The target is a HIT family protein from Lachnospiraceae.

Target sequence: MNCYYCNDKEKLDSLMLKICDLRTSTLYLFKDQKHKGKCILVFNQHKTEIFQLTELEKQNFMSDISDAAEAIYNIYNPDKINYAIYGDIVSHLHMHLTPKYINGPEWGMAFKDSIKPIELSDYEYNENILKIKNFLLNNIK

Starting nanobody, numbered sequentially along the chain: QVQLQESGGGLVQPGGSLRLSCAASGSISSISLVGWYRQPPGKQREWVATIFRNGSISYADSVKGRFAISRDNAKNTVYLQMNDLKPEDTAVYYCNAWNGSSNSWGQGTQVTVSS

In silico complex, binder last:
Amino acid sequence: MNCYYCNDKEKLDSLMLKICDLRTSTLYLFKDQKHKGKCILVFNQHKTEIFQLTELEKQNFMSDISDAAEAIYNIYNPDKINYAIYGDIVSHLHMHLTPKYINGPEWGMAFKDSIKPIELSDYEYNENILKIKNFLLNNIK
Amino acid sequence: QVQLQESGGGLVQPGGSLRLSCAASGSISSISLVGWYRQPPGKQREWVATIFRNGSISYADSVKGRFAISRDNAKNTVYLQMNDLKPEDTAVYYCNAWNGSSNSWGQGTQVTVSS
Repeated sequence: MNCYYCNDKEKLDSLMLKICDLRTSTLYLFKDQKHKGKCILVFNQHKTEIFQLTELEKQNFMSDISDAAEAIYNIYNPDKINYAIYGDIVSHLHMHLTPKYINGPEWGMAFKDSIKPIELSDYEYNENILKIKNFLLNNIK
Repeated sequence: QVQLQESGGGLVQPGGSLRLSCAASGSISSISLVGWYRQPPGKQREWVATIFRNGSISYADSVKGRFAISRDNAKNTVYLQMNDLKPEDTAVYYCNAWNGSSNSWGQGTQVTVSS
């Protein structure tokens, strides 16, 4: 199975950094920060479609999406958050949480893979992770 | 870019209290996060507390139950109430604001806890 969420930690680490575990998902900061604050929320089991989840898993996954989006909203102050599930290349269920800004890239369009990724320093990545994690700790009872 | 100025530091005995203030030159209600960091002697700067735009608050484990962060948007000021101070709280305390993309830092105020 060619799923880097399951089987290839080196590939996963090249693309994103773990923030924290949520109810049924793991939240990652995407390394290409073209859209400031972009995160990937990854379902903890290898499921490939939403309809494969139990009712409780759907409720928990939606709550995880909502909590992550609220963190992004309050930290990055985006004009909108775009929510997208793709699976053509990597089928493991994951949600792109893409903050968007009126004067920023791809306003009015779906996000695109960057030709030139916008990378941060290690210090900056760690600071962004801390901000998101600290927000979410207040929302987990 | 907001400018930040800390005040309220000083010398205090163990068990004592201090209240730090951070005055901002722009509206803090438009800032995504405001908070406090500290740099103990010979150590790296460490996070202390954050207040988010929605009013939620987070603390470092080492200060939970002893420190309280608050803000007054009308006065463009953030406060850190420090109670039950301990020698390990000795540090330069820095105010920090995050606007969604970058940090602004104050110049710091010294807190010394010593008998």

All structures here are computer models, and every effect on binding is predicted from them rather than measured.

## Variant 1: F52Y, S56L and W98Q

With F52Y and S56L in CDR2 and W98Q in CDR3, the nanobody is predicted to bind more weakly than the starting design, our first reference. In that design, F52 rests against the target's I75, N134 and F135, while S56 only grazes F135 and N138. W98 covers the target's I75, Y76 and K131 and hydrogen-bonds to the I75 backbone.

The model cannot place the variant reliably. Trading a broad aromatic ring for polar glutamine is a plausible cost, but three simultaneous mutations leave the cause open.

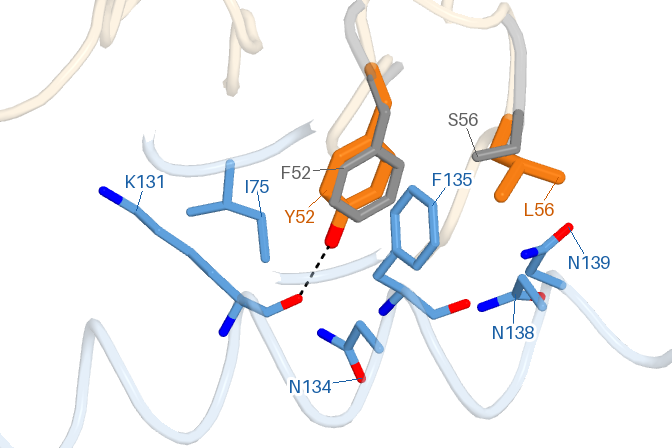
F52Y and S56L near the target's I75, N134, F135 and N138, with old side chains in gray, new ones in orange and target residues in blue. Here and below, any dashes link polar atoms that lie close in one sampled model; the description keeps to bonds found in a majority of the models.

## Variant 2: G100Y

G100Y, in CDR3, makes predicted binding much weaker. The glycine sits at the edge of the target's K36, I75 and Y76, and with tyrosine there, no dependable pose emerges. The ring may be too large, or the loop may need a backbone shape that glycine adopts more easily.

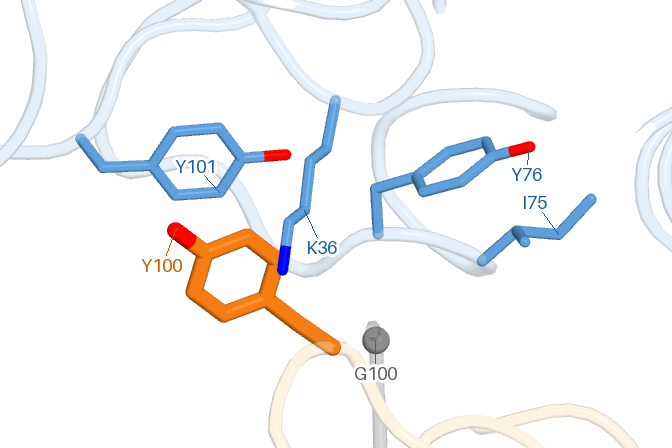
G100Y beside the target's K36, I75, Y76 and Y101.

## Variant 3: S58A and W98F

Together, S58A in CDR2 and W98F are expected to help, and this variant becomes the reference. F98 gives up tryptophan's hydrogen bond but still lies against the target's I75, Y76 and K131, suggesting that nonpolar coverage matters more here. A58 keeps serine's contact with the target's N134 and adds N138.

Two hydrogen bonds also appear, from the binder's S30 backbone to the target's N77 and between the backbones of binder I57 and target I140. The gain cannot be assigned to either mutation alone.

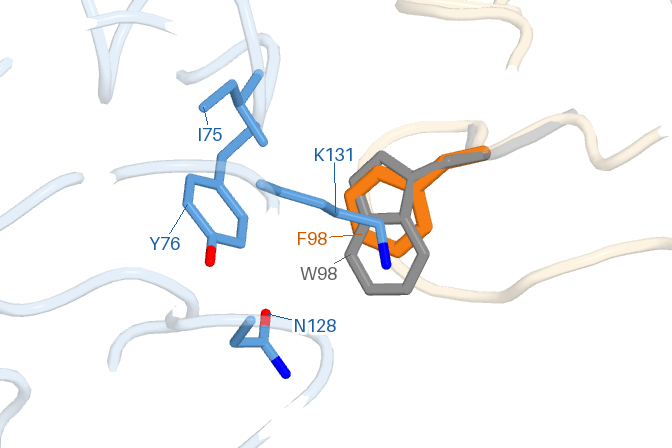
W98F among the target's I75, Y76, N128 and K131.

## Variant 4: F98Q

F98Q scores far below the reference. Phenylalanine covered the target's I75, Y76 and K131, whereas the glutamine variant has no convincing modelled pose. This time the mutation stands alone. Isoleucine, tyrosine and the hydrocarbon stem of lysine offer a greasy surface, which probably suits a ring much better than a flexible amide.

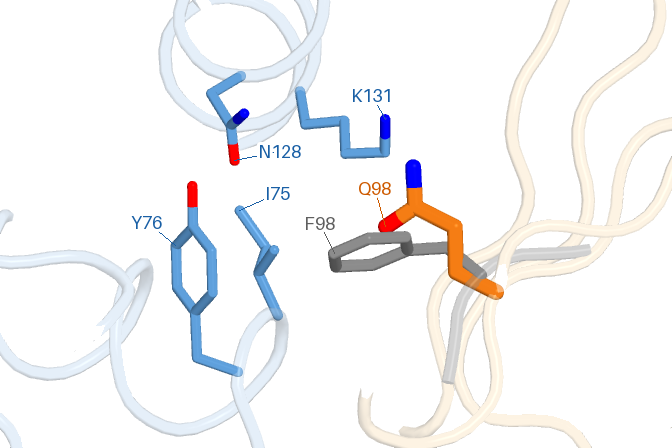
F98Q laid onto the earlier design's pose, with the target's I75, Y76, N128 and K131.

## Variant 5: S32N, A58V and N103H

Combining S32N in CDR1, A58V in CDR2 and N103H in CDR3 leaves the nanobody much less likely to bind, by the model. The local contacts do not explain why. N32 retains serine's contact and backbone hydrogen bond with the target's I75, and V58 meets N134 and N138 as alanine did. H103 even leans against and hydrogen-bonds to the target's K131, which asparagine only brushed.

Elsewhere, the binder's S30 and I57 lose their hydrogen bonds, perhaps reflecting a shift in how it sits.

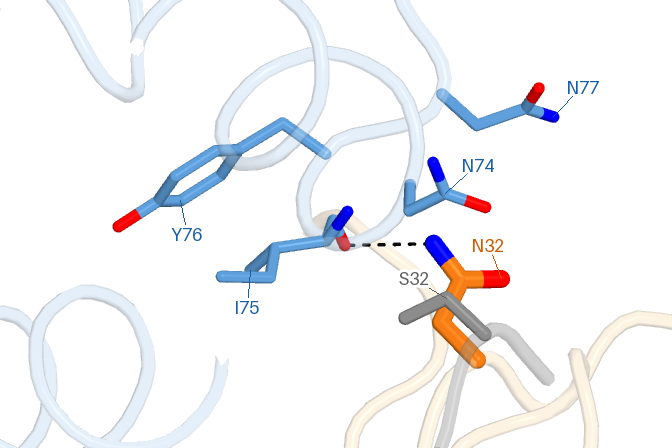
S32N next to the target's N74, I75, Y76 and N77.

## Variant 6: G55R, A58V and N103D

The variant carrying G55R, A58V and N103D is predicted to bind more weakly. In CDR2, G55 was just within reach of the target's K141, but arginine finds no stable partner. V58 touches the target's N134 and loses N138. D103 forms a salt bridge with the target's K131, a sensible pairing of charges.

The binder's S32 gains a hydrogen bond to the target's N77, but the S30 and I57 bonds disappear, as does binder L33's contact with target I75. Any benefit from the salt bridge seems to be outweighed.

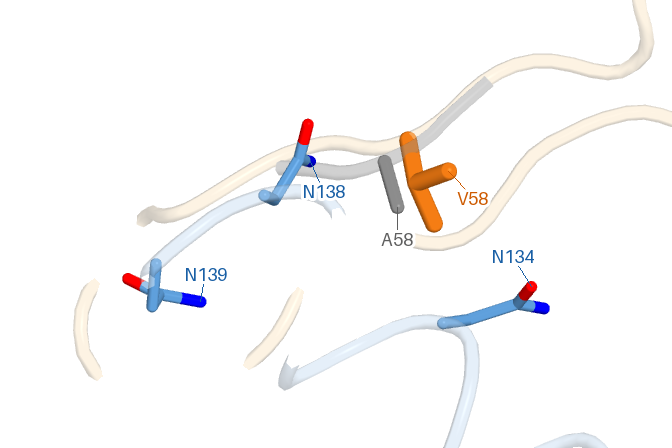
A58V facing the target's N134, N138 and N139.

## Variant 7: N103I

On its own, N103I is expected to hurt considerably. Isoleucine makes fuller contact with the target's K131 than asparagine did, yet offers nothing to its charged tip. The binder again loses the S30 and I57 hydrogen bonds while gaining one from S32 to the target's N77. Simply adding contact with this lysine appears insufficient, and a branched nonpolar group may disturb the fit nearby.

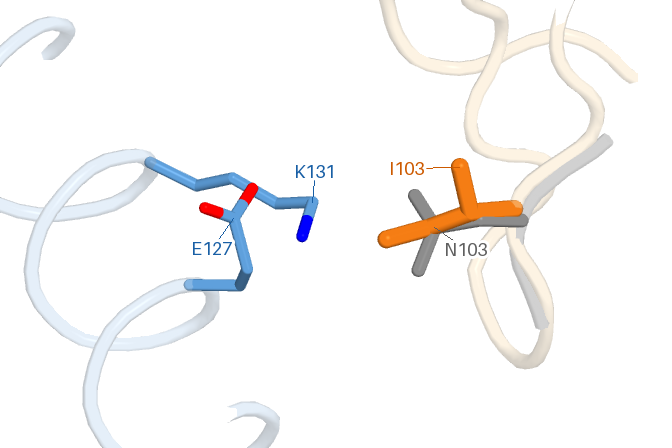
N103I near the target's E127 and K131.

## Variant 8: R53Y, N54T and G55N

Predicted binding is far weaker with three consecutive CDR2 mutations, R53Y, N54T and G55N. Y53 skims the target's N77, as arginine does in the reference, and N55 makes no lasting contact. T54 keeps asparagine's contact with the target's N74, adds a hydrogen bond to it and reaches Y73.

The binder's Y59 backbone gains a bond to the target's N138. However, binder S30 loses its bond to N77, S32 its close fit against I75, and framework Y37 its bond to E127. Reshaping this turn may unsettle distant parts of the interface.

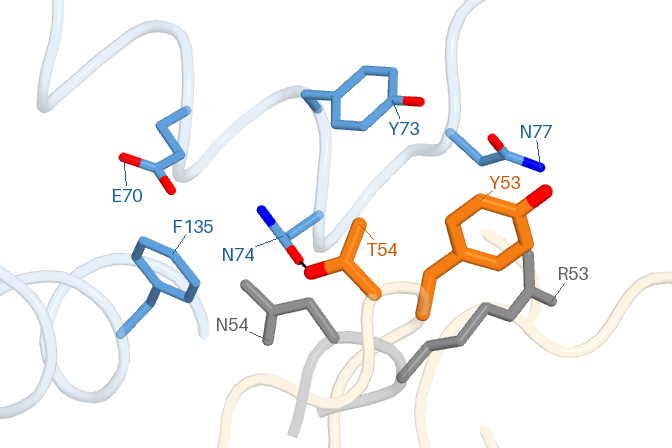
R53Y and N54T with the target's E70, Y73, N74, N77 and F135.

## Variant 9: F52Y

F52Y alone is predicted to bind more tightly and is carried forward. The ring stays against the target's I75 and F135, and the tyrosine now hydrogen-bonds to the backbone at K131 and F135. The added hydroxyl probably anchors a ring that already fits, outweighing the lost contact with N134 and the binder's lost I57 backbone bond.

This mutation was also in variant 1, so that result more likely reflects its companions.

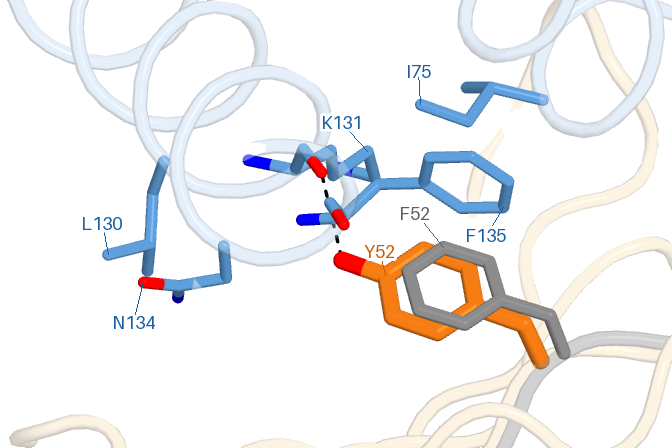
F52Y among the target's I75, L130, K131, N134 and F135.

## Variant 10: S30G and S32K

The CDR1 pair S30G and S32K scores well below the new reference. The S30 backbone was bonded to the target's N77, while S32 nestled against I75 and bonded to its backbone. The variant's placement is too uncertain to read contacts from. Lysine may not fit where serine did, and glycine may loosen the loop, but the two effects are not separated.

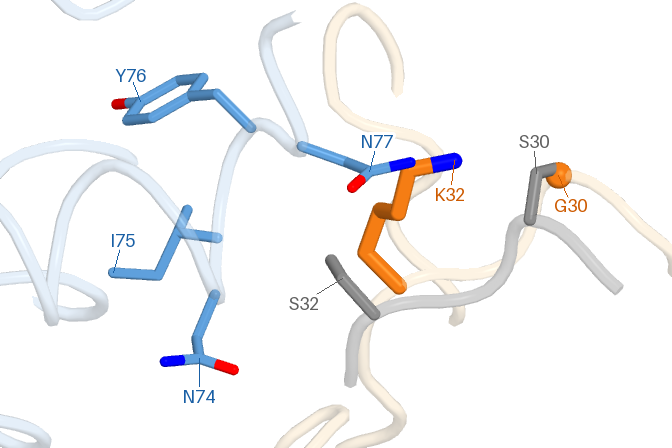
S30G and S32K along the target's N74, I75, Y76 and N77.

## Variant 11: Y52V and A58D

With Y52V and A58D, the model finds binding much less likely and settles on no reliable arrangement. Valine lacks both the ring that met the target's I75 and F135 and the hydroxyl available for backbone bonds. Aspartate brings a charge where alanine lay against the target's neutral N134 and N138. Either could be costly.

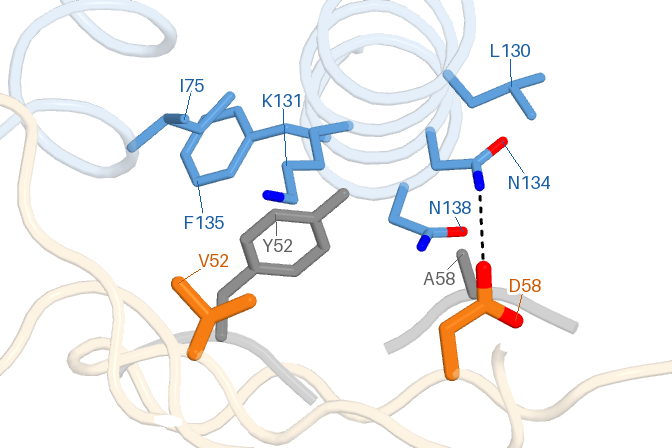
Y52V and A58D with the target's I75, K131, N134, F135 and N138.

## Variant 12: S56V, I57L and N103D

Predicted binding is stronger with S56V, I57L and N103D, and all three enter the reference. V56 exchanges serine's hydrogen bond to the target's N139 for close contact with F135, N138 and N139. L57, like isoleucine before it, hardly reaches N138. D103 turns a glancing contact with the target's K131 into a salt bridge.

Valine's coverage and the charge pair are the likeliest contributors, though neither is isolated. N103D also appeared in the lower-scoring variant 6, so the bridge alone does not guarantee a gain.

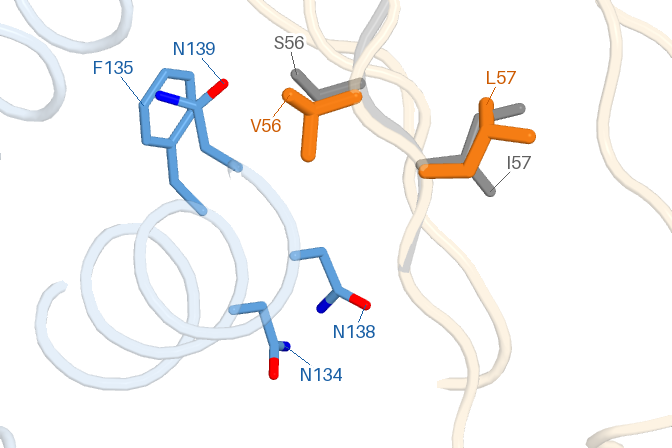
S56V and I57L beside the target's N134, F135, N138 and N139.

## Variant 13: L33E and Y52F

L33E in CDR1, paired with Y52F, is expected to hurt badly. No trustworthy pose remains. L33 lay against the target's I75 and K131, and although glutamate could in principle pair with the lysine, it would put a charge beside the isoleucine. Y52F removes the hydroxyl favored in variant 9. Since earlier designs docked with F52, L33E is the stronger suspect for the lost pose.

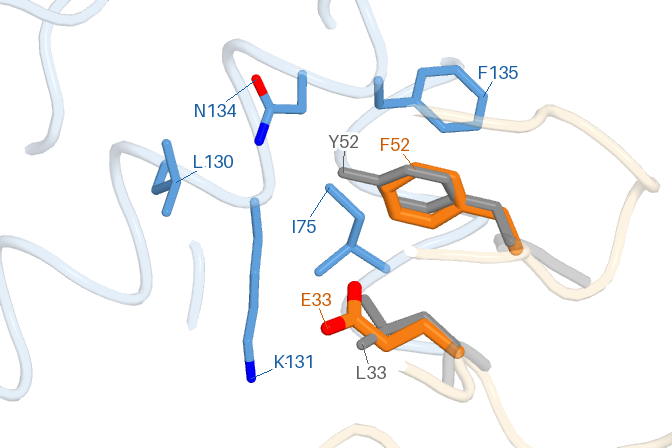
L33E and Y52F near the target's I75, L130, K131, N134 and F135.

## Variant 14: A58V and D103S

A58V with D103S is predicted to bind far more weakly. S103 scarcely reaches the target's K131, and the salt bridge is gone. V58 adds the target's N138 to alanine's contact with N134, but the binder's V56 loses both F135 and N138, so the two valines may compete for room. All three variants containing A58V score below their references, though each includes other mutations.

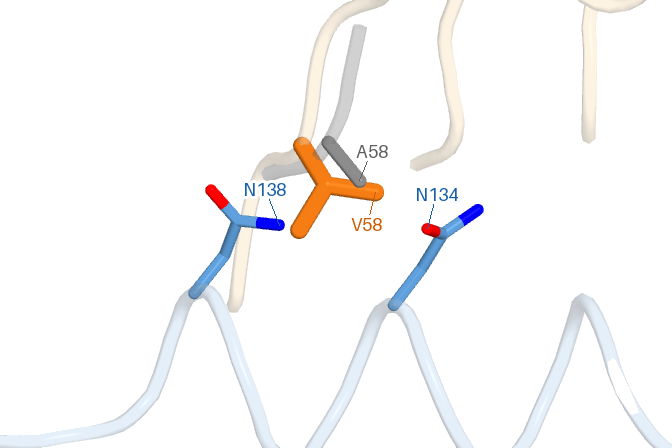
A58V against the target's N134 and N138.

## Variant 15: Y52R

The single mutation Y52R scores far below the reference, and the model can no longer position the binder with confidence. Tyrosine supplied a flat surface for the target's I75 and F135, plus backbone hydrogen bonds. Arginine can donate hydrogen bonds too, but its charge is probably unwelcome between nonpolar side chains and close to the target's K131.

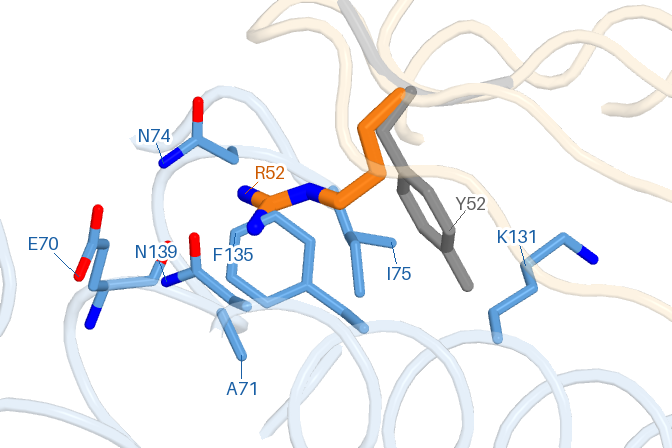
Y52R laid onto the earlier design's pose, with target residues including I75, K131 and F135.

## Variant 16: R53L

R53L weakens predicted binding. In the current reference, R53 hydrogen-bonds to the target's N77, while leucine cannot and merely brushes N74. The backbones of the binder's S30 and N99 also lose their bonds to N77. Arginine may therefore help hold together a polar cluster involving all three CDRs.

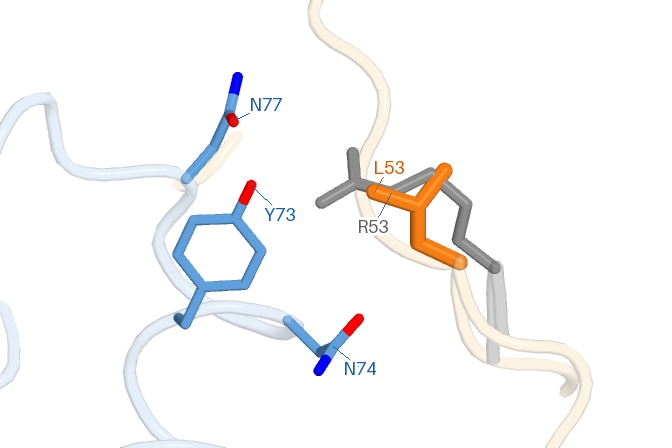
R53L near the target's Y73, N74 and N77.

## What this target wants

The best design is variant 12, which carries F52Y, S56V, I57L, S58A, W98F and N103D. It has a confidently modelled interface and is predicted to bind much more tightly than the starting nanobody.

Final sequence: QVQLQESGGGLVQPGGSLRLSCAASGSISSISLVGWYRQPPGKQREWVATIYRNGVLAYADSVKGRFAISRDNAKNTVYLQMNDLKPEDTAVYYCNAFNGSSDSWGQGTQVTVSS

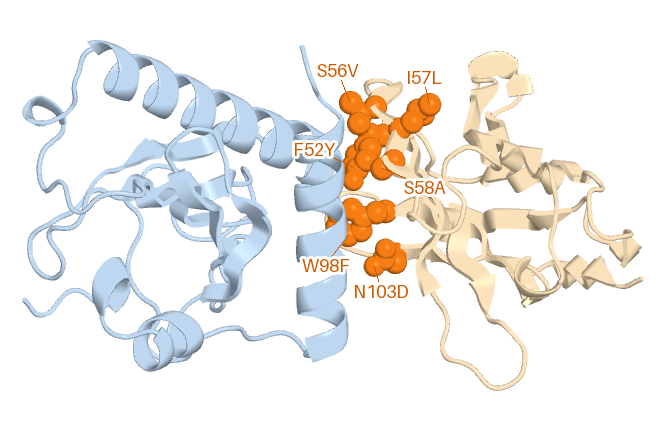
The final complex, with the target in pale blue, the binder in pale orange and side chains that differ from the start as orange spheres.

The predictions favor aromatic and nonpolar coverage of the target's I75, Y76, F135 and the stem of K131. On the binder, that means tyrosine at 52, with its added backbone hydrogen bonds, and phenylalanine at 98, supported by L33. Compact V56 and A58 suit the stretch from the target's N134 to N139, although their evidence comes from combined mutations. Framework W47 covers the target's L130 and N134.

Around this core, the model favors matched polar partners. The binder's D103 pairs with the target's K131, S32 with the I75 backbone and Y37 with E127, while R53 and the backbones of S30 and N99 meet N77.

The clearest things to avoid are glutamine at binder position 98, arginine at 52, tyrosine in place of G100, isoleucine at 103 and leucine at 53. Grouped mutations also suggest caution with charges at 32, 33 or 58, valine at 58 and replacing G55. A new local contact often accompanies weaker predicted binding when established contacts are lost elsewhere.